The target was an ABM domain-containing protein from Actinomycetota.

Target sequence: MSQKIHVMFPCQKGKGAELVEILRGALVDTRAFPGNESIEVFTSSDNPDEVVLWETFATRSDHEAYLTWRIETGLLEMLAPILASDLQVTYLDDHPDV

Starting nanobody, numbered sequentially along its chain: EVQLVESGGGLVQPGGSLRLSCAASGFMFALYAMSWVRQAPGKGLEWIGRISGVGKTDYNPSLKSLVTISRDNSKNTLYLQMNSLRAEDTATYYCARLDPKTKELDYWGQGTTVTVSS

In silico complex, binder last:
């Protein structure tokens, strides 16, 4: 069963829209990365500076490799002026019988 | 398995300096804020400070001039630099990981002991 991932970016006040625009370009490479199956972008309806990714990768290891690649190519440096606190990554288990 | 292993403790004379290390494994270190906490013999836990994944620091005001927290994400290592050490700095020093969702320290190392004595 594919790995579902929830990623939340707690952005500085007024920076959520800027991150969404950055993601428009950046996610081209994400969708091409080995194991990516889908990725969708949201903002919280109550707080537009909470930017959320809902992601599916073939395996958890595929997502960890993807995230390692982003960190090695400057993700955290790019996010430093945008984030108010560290990004939150949650790996999710499916419950299809609920 | 998340593991945090402190090292660099030992005996140091008053006025001396010491750098402690914390080796992290089993998680993506760069994504987590980390903290140093100490416990003097017979005392409670004392928070020293934290450092975000990108290197932003926040310190216990009473210790701010005496300590520097840093990290090297390429080596998965957290550091604590302590200067002008006093007998009251004798303690076991722990590194701990901050859960970004709960803001609680969820994993702790076993600690490294620093003794400041002549």
């Amino acid at each position: 069963m594919s790995q579902k991932i929830h990623v939340m970016f707690p952005c500085q006040k007024g920076k959520g829209a800027e991150l969404v625009e950055i993601l428009r370009g950046a996610l081209v490479d994400t969708r091409a990365f080995p194991g990516n199956e889908s990725i969708e972008v949201f903002t919280s309806s109550d707080n537009p500076d909470e930017v959320v990714l809902w992601e599916t990768f073939a395996t958890r290891s595929d997502h960890e490799a993807y995230l390692t690649w982003r960190i090695e190519t400057g993700l955290l440096e790019m996010l430093a002026p945008i984030l108010a606190s560290d990004l939150q990554v949650t790996y999710l288990d499916d419950h299809p019988d609920v | 398995e998340v593991q945090l292993v402190e090292s660099g403790g030992g005996l140091v004379q008053p006025g001396g300096s010491l750098r402690l290390s914390c080796a992290a494994s089993g998680f993506m270190f760069a994504l987590y804020a980390m903290s140093w906490v100490r416990q003097a013999p017979g005392k409670g836990l004392e928070w020293i400070g934290r450092i975000s994944g990108v290197g932003k620091t926040d310190y216990n005001p009473s210790l701010k001039s005496l300590v520097t927290i840093s990290r090297d994400n390429s080596k998965n290592t957290l550091y604590l630099q302590m200067n002008s050490l006093r007998a009251e700095d004798t303690a076991t020093y722990y590194c701990a990981r901050l859960d970004p969702k709960t803001k609680e320290l969820d994993y702790w190392g076993q600690g490294t002991t620093v003794t400041v004595s002549s």

All structures and changes in binding described here were predicted by computation, not observed in experiments.

## Variant 1: K56→R

The sequence containing K56→R, in CDR2, was predicted to bind the target far more tightly. Lysine had only grazed target Q12, A80 and L83, whereas arginine hydrogen-bonded to the backbone of A80 and L83. Its broad guanidinium group probably bridged the carbonyls better than an amine could. Although binder P100 lost its packing against target Q88, this variant became the parent sequence.

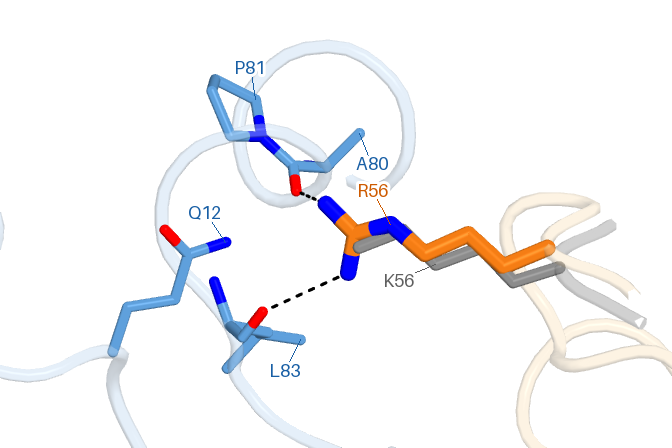
K56→R, with the old side chain in gray, the new one in orange, and target Q12, A80, P81 and L83 in blue. Here and below, any dashes link polar atoms that lie close in one sampled model; the discussion ignores those that don't recur across predictions.

## Variant 2: G53→H

Predicted binding by the G53→H variant trailed far behind that of the parent sequence. The backbone of this CDR2 glycine had hydrogen-bonded to target D86, but with histidine no reliable complex emerged. The ring may have been too bulky for so close an approach.

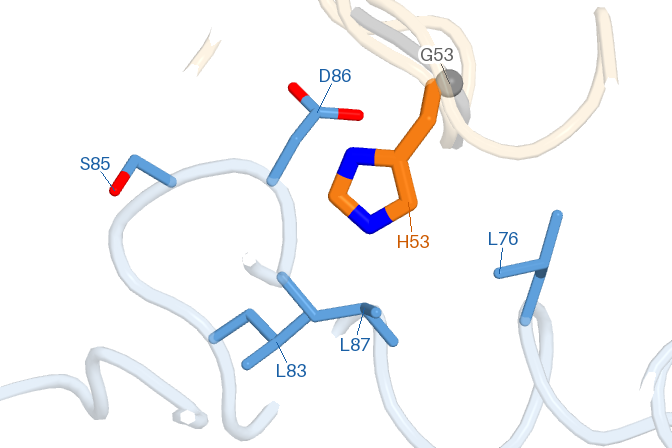
G53→H overlaid on the parent's pose, near target S85, D86 and L87.

## Variant 3: G53→S

The G53→S variant's modelled grip on the target was tighter than before. Serine preserved the backbone hydrogen bond to target D86 and also bonded to it through its side chain, a small hydroxyl being a good partner for a carboxylate. The substitution was carried forward.

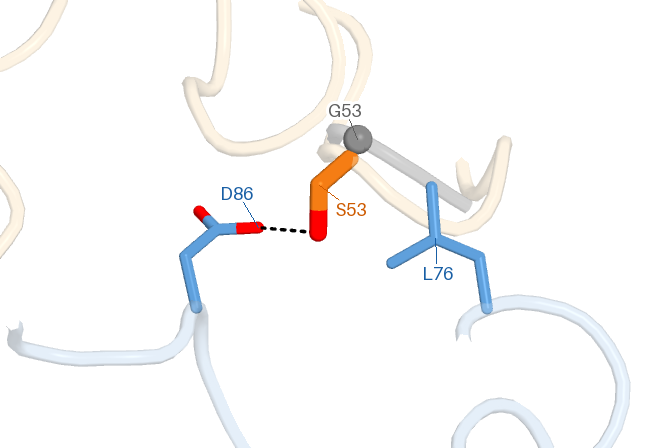
G53→S beside target L76 and D86.

## Variant 4: S52→R

With S52→R, computed binding worsened. This CDR2 serine had lain at the fringe of target D86. Arginine hydrogen-bonded to the backbone of target A84, but binder R56 lost its bond to target A80, suggesting that the arginines interfered with each other.

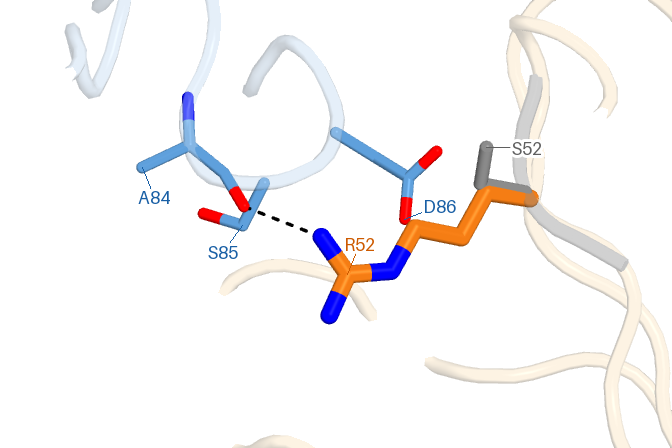
S52→R beside target A84, S85 and D86.

## Variant 5: M28→H/A33→S

The sequence containing M28→H/A33→S, both in CDR1, was predicted to bind more tightly. Methionine had rested against target L67, while histidine spread along the helix over E64, L67, T68 and I71. Alanine had scarcely reached target D86 in the parent, while serine hydrogen-bonded to it through backbone and side chain. Binder K101 also gained a bond to the backbone of target V89. Either substitution could have supplied the benefit, and both entered the parent sequence.

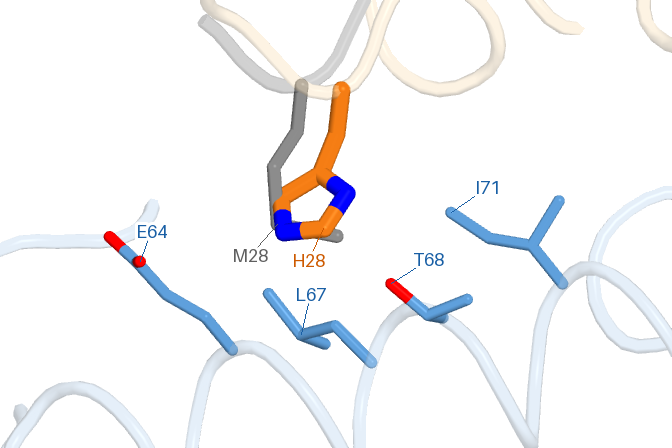
M28→H beside target E64, L67, T68 and I71.

## Variant 6: Y32→F

Predicted binding by the Y32→F variant resembled that of the parent sequence. Either ring at this CDR1 position merely brushed target D86, so the tyrosine hydroxyl appeared to contribute little. Tyrosine was retained.

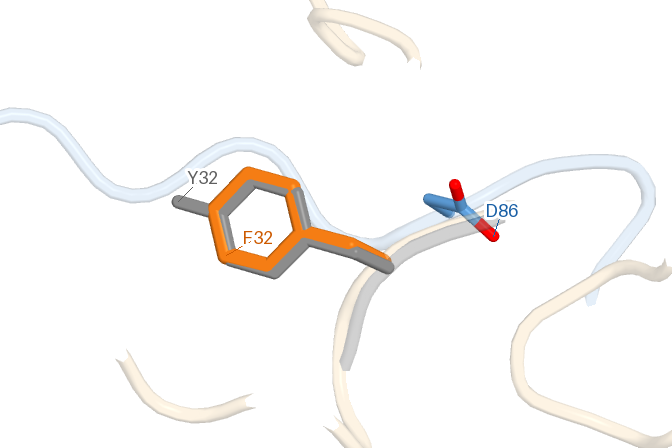
Y32→F beside target D86.

## Variant 7: V54→D

The V54→D variant's modelled grip was far looser than before. The CDR2 valine had packed against target A80, and the variant could not be placed with confidence. Burying a carboxylate against this nonpolar helical surface would probably have cost hydration with little in return.

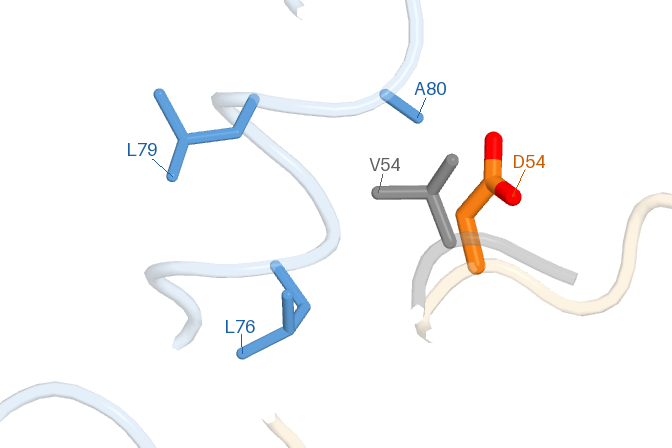
V54→D overlaid on the parent's pose, near target L76, L79 and A80.

## Variant 8: H28→R/K101→W

With H28→R/K101→W, computed binding worsened sharply. Binder H28 had lain along the target helix, while K101 in CDR3 had packed against target Q88 and hydrogen-bonded to T90 and the V89 backbone. No dependable arrangement was found for the variant. Losing the lysine's bonds was a plausible cause, but the effects of the substitutions could not be separated.

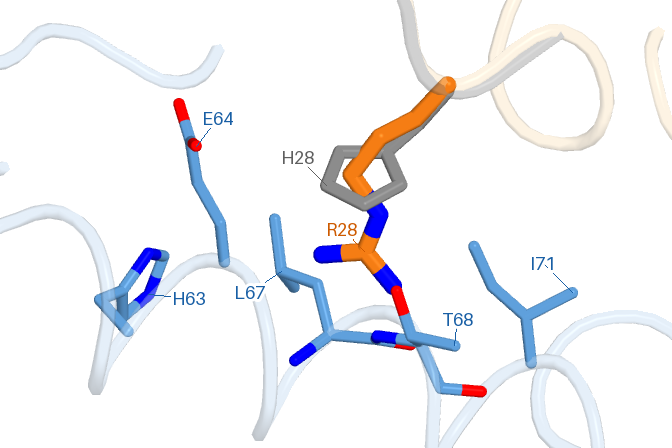
H28→R overlaid on the parent's pose, near target E64, L67, T68 and I71.

## Variant 9: H28→L

The sequence containing H28→L was predicted to bind with essentially unchanged tightness. Leucine kept the contact with target L67 but gave up E64, T68 and I71, implying that histidine's wider coverage was dispensable. The parent kept histidine.

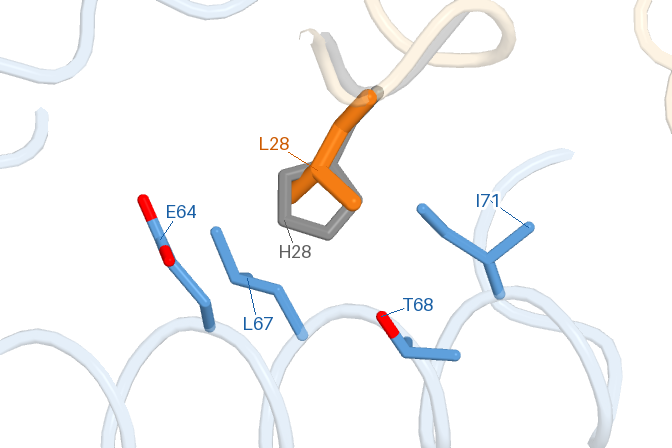
H28→L beside target E64, L67, T68 and I71.

## Variant 10: S33→R

Predicted binding by the S33→R variant fell far short of the parent's. Serine had held target D86 through backbone and hydroxyl, and arginine left the binding mode uncertain. Despite a complementary charge, it was probably too long for the space.

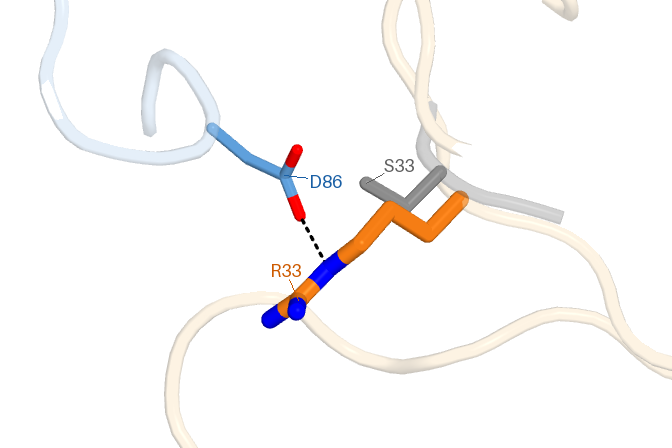
S33→R with target D86.

## Variant 11: V54→F/K101→S

The modelled grip of the V54→F/K101→S variant was looser than before. Phenylalanine extended valine's packing from target A80 to L79 and L83, but serine only skimmed target Q88 and lacked lysine's bonds to V89 and T90. Binder S53 also lost its backbone bond to target D86, and binder R56 its bonds to target A80 and L83. A displaced CDR2, a loosened CDR3, or both could have been responsible.

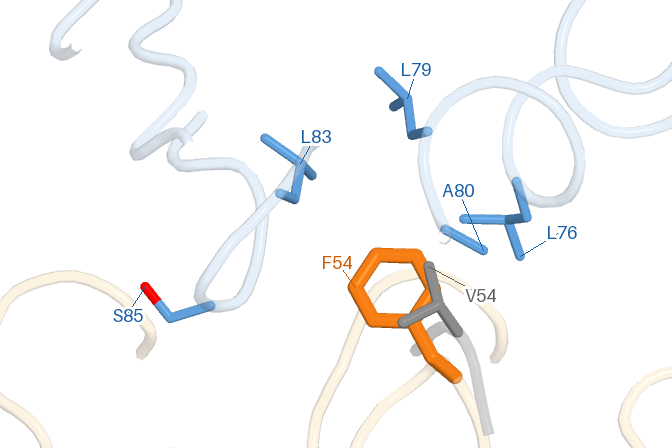
V54→F beside target L76, L79, A80 and L83.

## Variant 12: Y32→W

With Y32→W, computed binding worsened. Tryptophan, like tyrosine, hardly met target D86. Elsewhere, binder H28 exchanged packing for a hydrogen bond at target T68, and binder P100 gained packing against target Q88. These shifts did not clearly explain the decline.

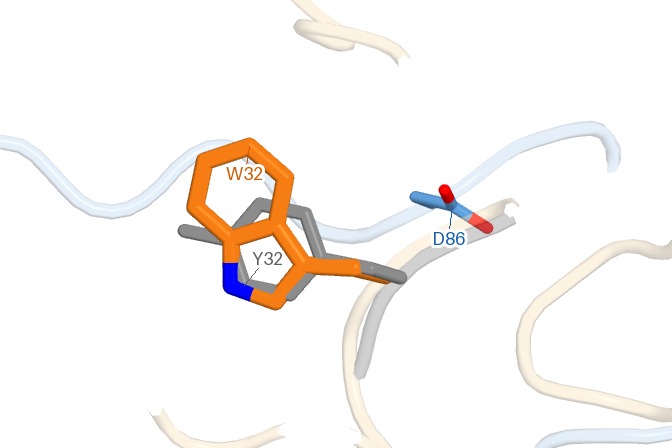
Y32→W beside target D86.

## Variant 13: S52→T

The sequence containing S52→T was predicted to bind about as tightly as its parent. Threonine, like serine, made only glancing contact with target D86, and binder H28 lost its packing against target E64 at no evident cost. The added methyl group seemed tolerated, but was not carried forward.

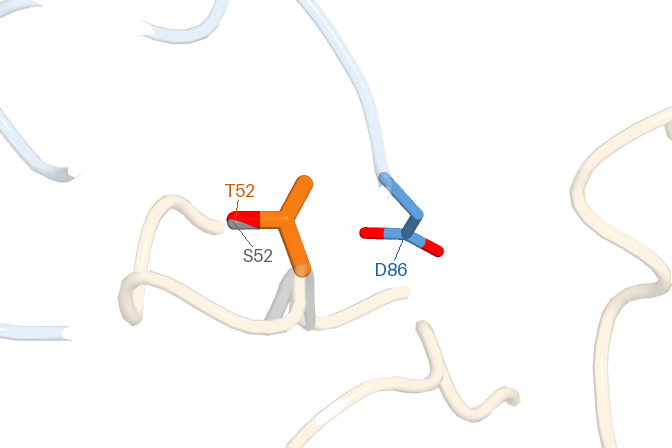
S52→T beside target D86.

## Variant 14: A30→G

Predicted binding by the A30→G variant trailed that of the parent sequence. The CDR1 alanine had leaned on target I71, whereas glycine only grazed target L76. Removing the methyl group probably sacrificed useful hydrophobic contact and may have made the loop more flexible.

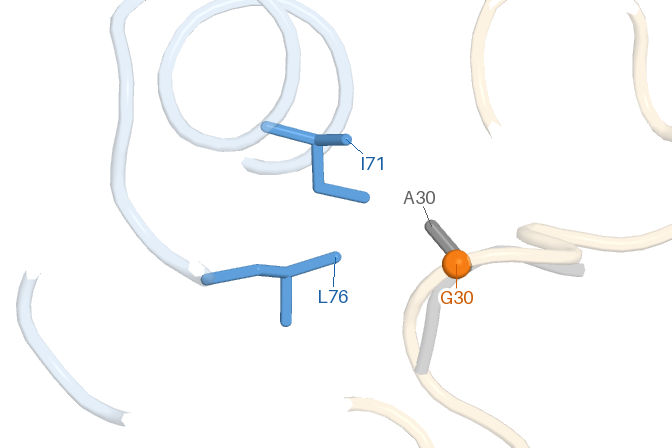
A30→G beside target I71 and L76.

## Variant 15: S53→D

The S53→D variant's modelled grip was much looser than before. Serine had hydrogen-bonded to target D86 through backbone and side chain, while aspartate yielded no trustworthy complex. Replacing a hydrogen-bond donor with a carboxylate probably set like charges against each other.

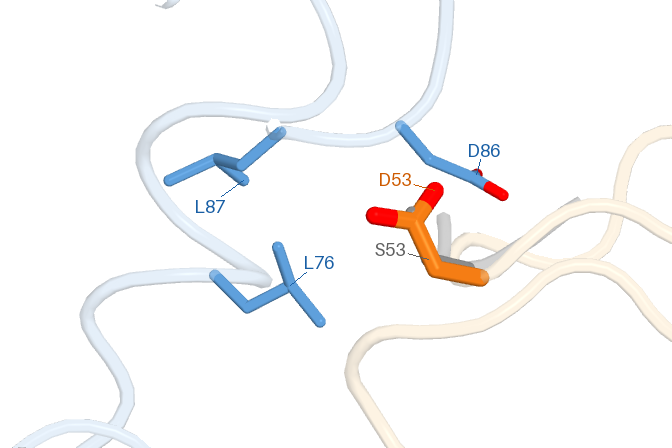
S53→D with target L76, D86 and L87.

## Variant 16: P100→Y

With P100→Y, computed binding worsened greatly. The CDR3 proline had packed against target D86 and made a backbone hydrogen bond to Q88. Tyrosine instead lay against target Q88 and V89 and bonded to the V89 backbone, while binder K101 lost its own Q88 packing and V89 bond. The ring apparently gained contacts at its neighbor's expense.

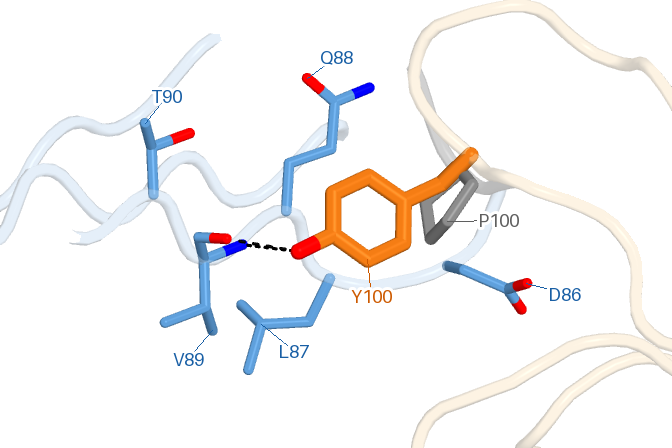
P100→Y beside target residues D86 to T90.

## Variant 17: P100→F

The sequence containing P100→F was predicted to bind far more loosely. Phenylalanine traded proline's contacts for packing against target Q88 and V89, and binder K101 lost its hold on target Q88, V89 and T90. The similar results with both rings pointed to bulk or the loss of proline's rigidity, rather than to the tyrosine hydroxyl.

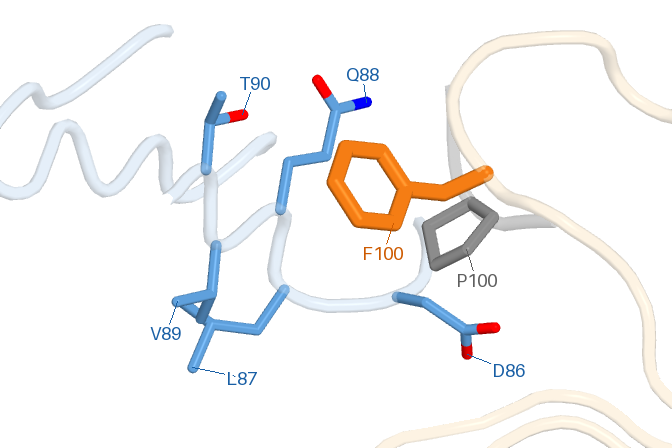
P100→F beside target residues D86 to T90.

## Variant 18: V54→G

Predicted binding by the V54→G variant lagged far behind that of the parent sequence. Valine's packing against target A80 vanished, and glycine made no lasting contact. Binder A30 also lost its packing against target I71, binder S53 its backbone bond to target D86, and binder R56 its bond to target A80. A new hydrogen bond from binder H28 to target T68 did not compensate. Valine thus seemed to help seat the surrounding interface.

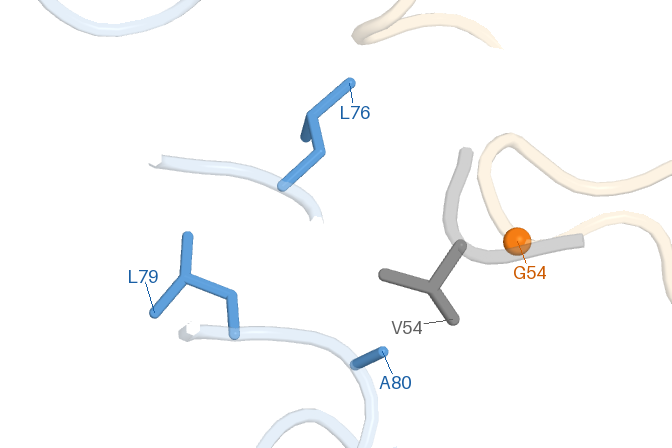
V54→G beside target L76, L79 and A80.

## What the predictions favored

The best design was variant 5, which carried M28→H/A33→S/G53→S/K56→R and was predicted to bind far more tightly than the starting nanobody.

Final sequence: EVQLVESGGGLVQPGGSLRLSCAASGFHFALYSMSWVRQAPGKGLEWIGRISSVGRTDYNPSLKSLVTISRDNSKNTLYLQMNSLRAEDTATYYCARLDPKTKELDYWGQGTTVTVSS

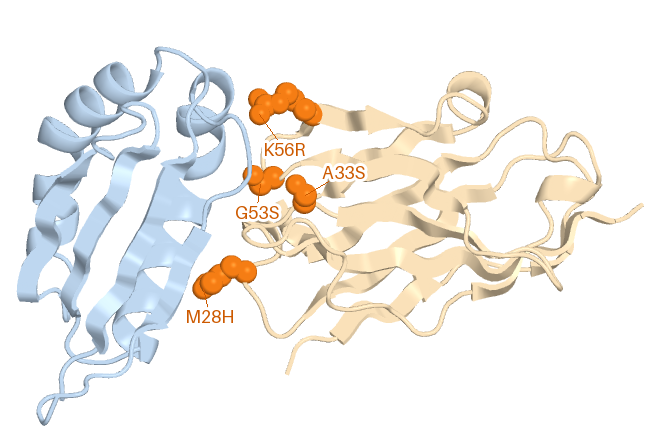
The final complex, with the target in pale blue, the binder in pale orange, and side chains that differ from the start as orange spheres.

The predictions favored small hydrogen-bond donors around target D86, supplied by binder S53 and S33, although only the gain from S53 was isolated. They also favored arginine at binder position 56 to reach the backbone of target A80 and L83, and binder P100 and K101 to engage the target strand from Q88 to T90.

The target helices were best matched by modest nonpolar side chains: binder V54 against A80, and binder A30 against I71. Binder L31, which was never varied, packed against target I71 and L76, while histidine and leucine served about equally at binder position 28.

The binder substitutions to avoid, according to the predictions, were large side chains at 33, 52 and 53, aspartate at 53 and 54, glycine at 30 and 54, tryptophan at 32, and aromatic rings at 100. New contacts tended not to help when they came at the cost of the hydrogen bonds made by binder R56 or K101.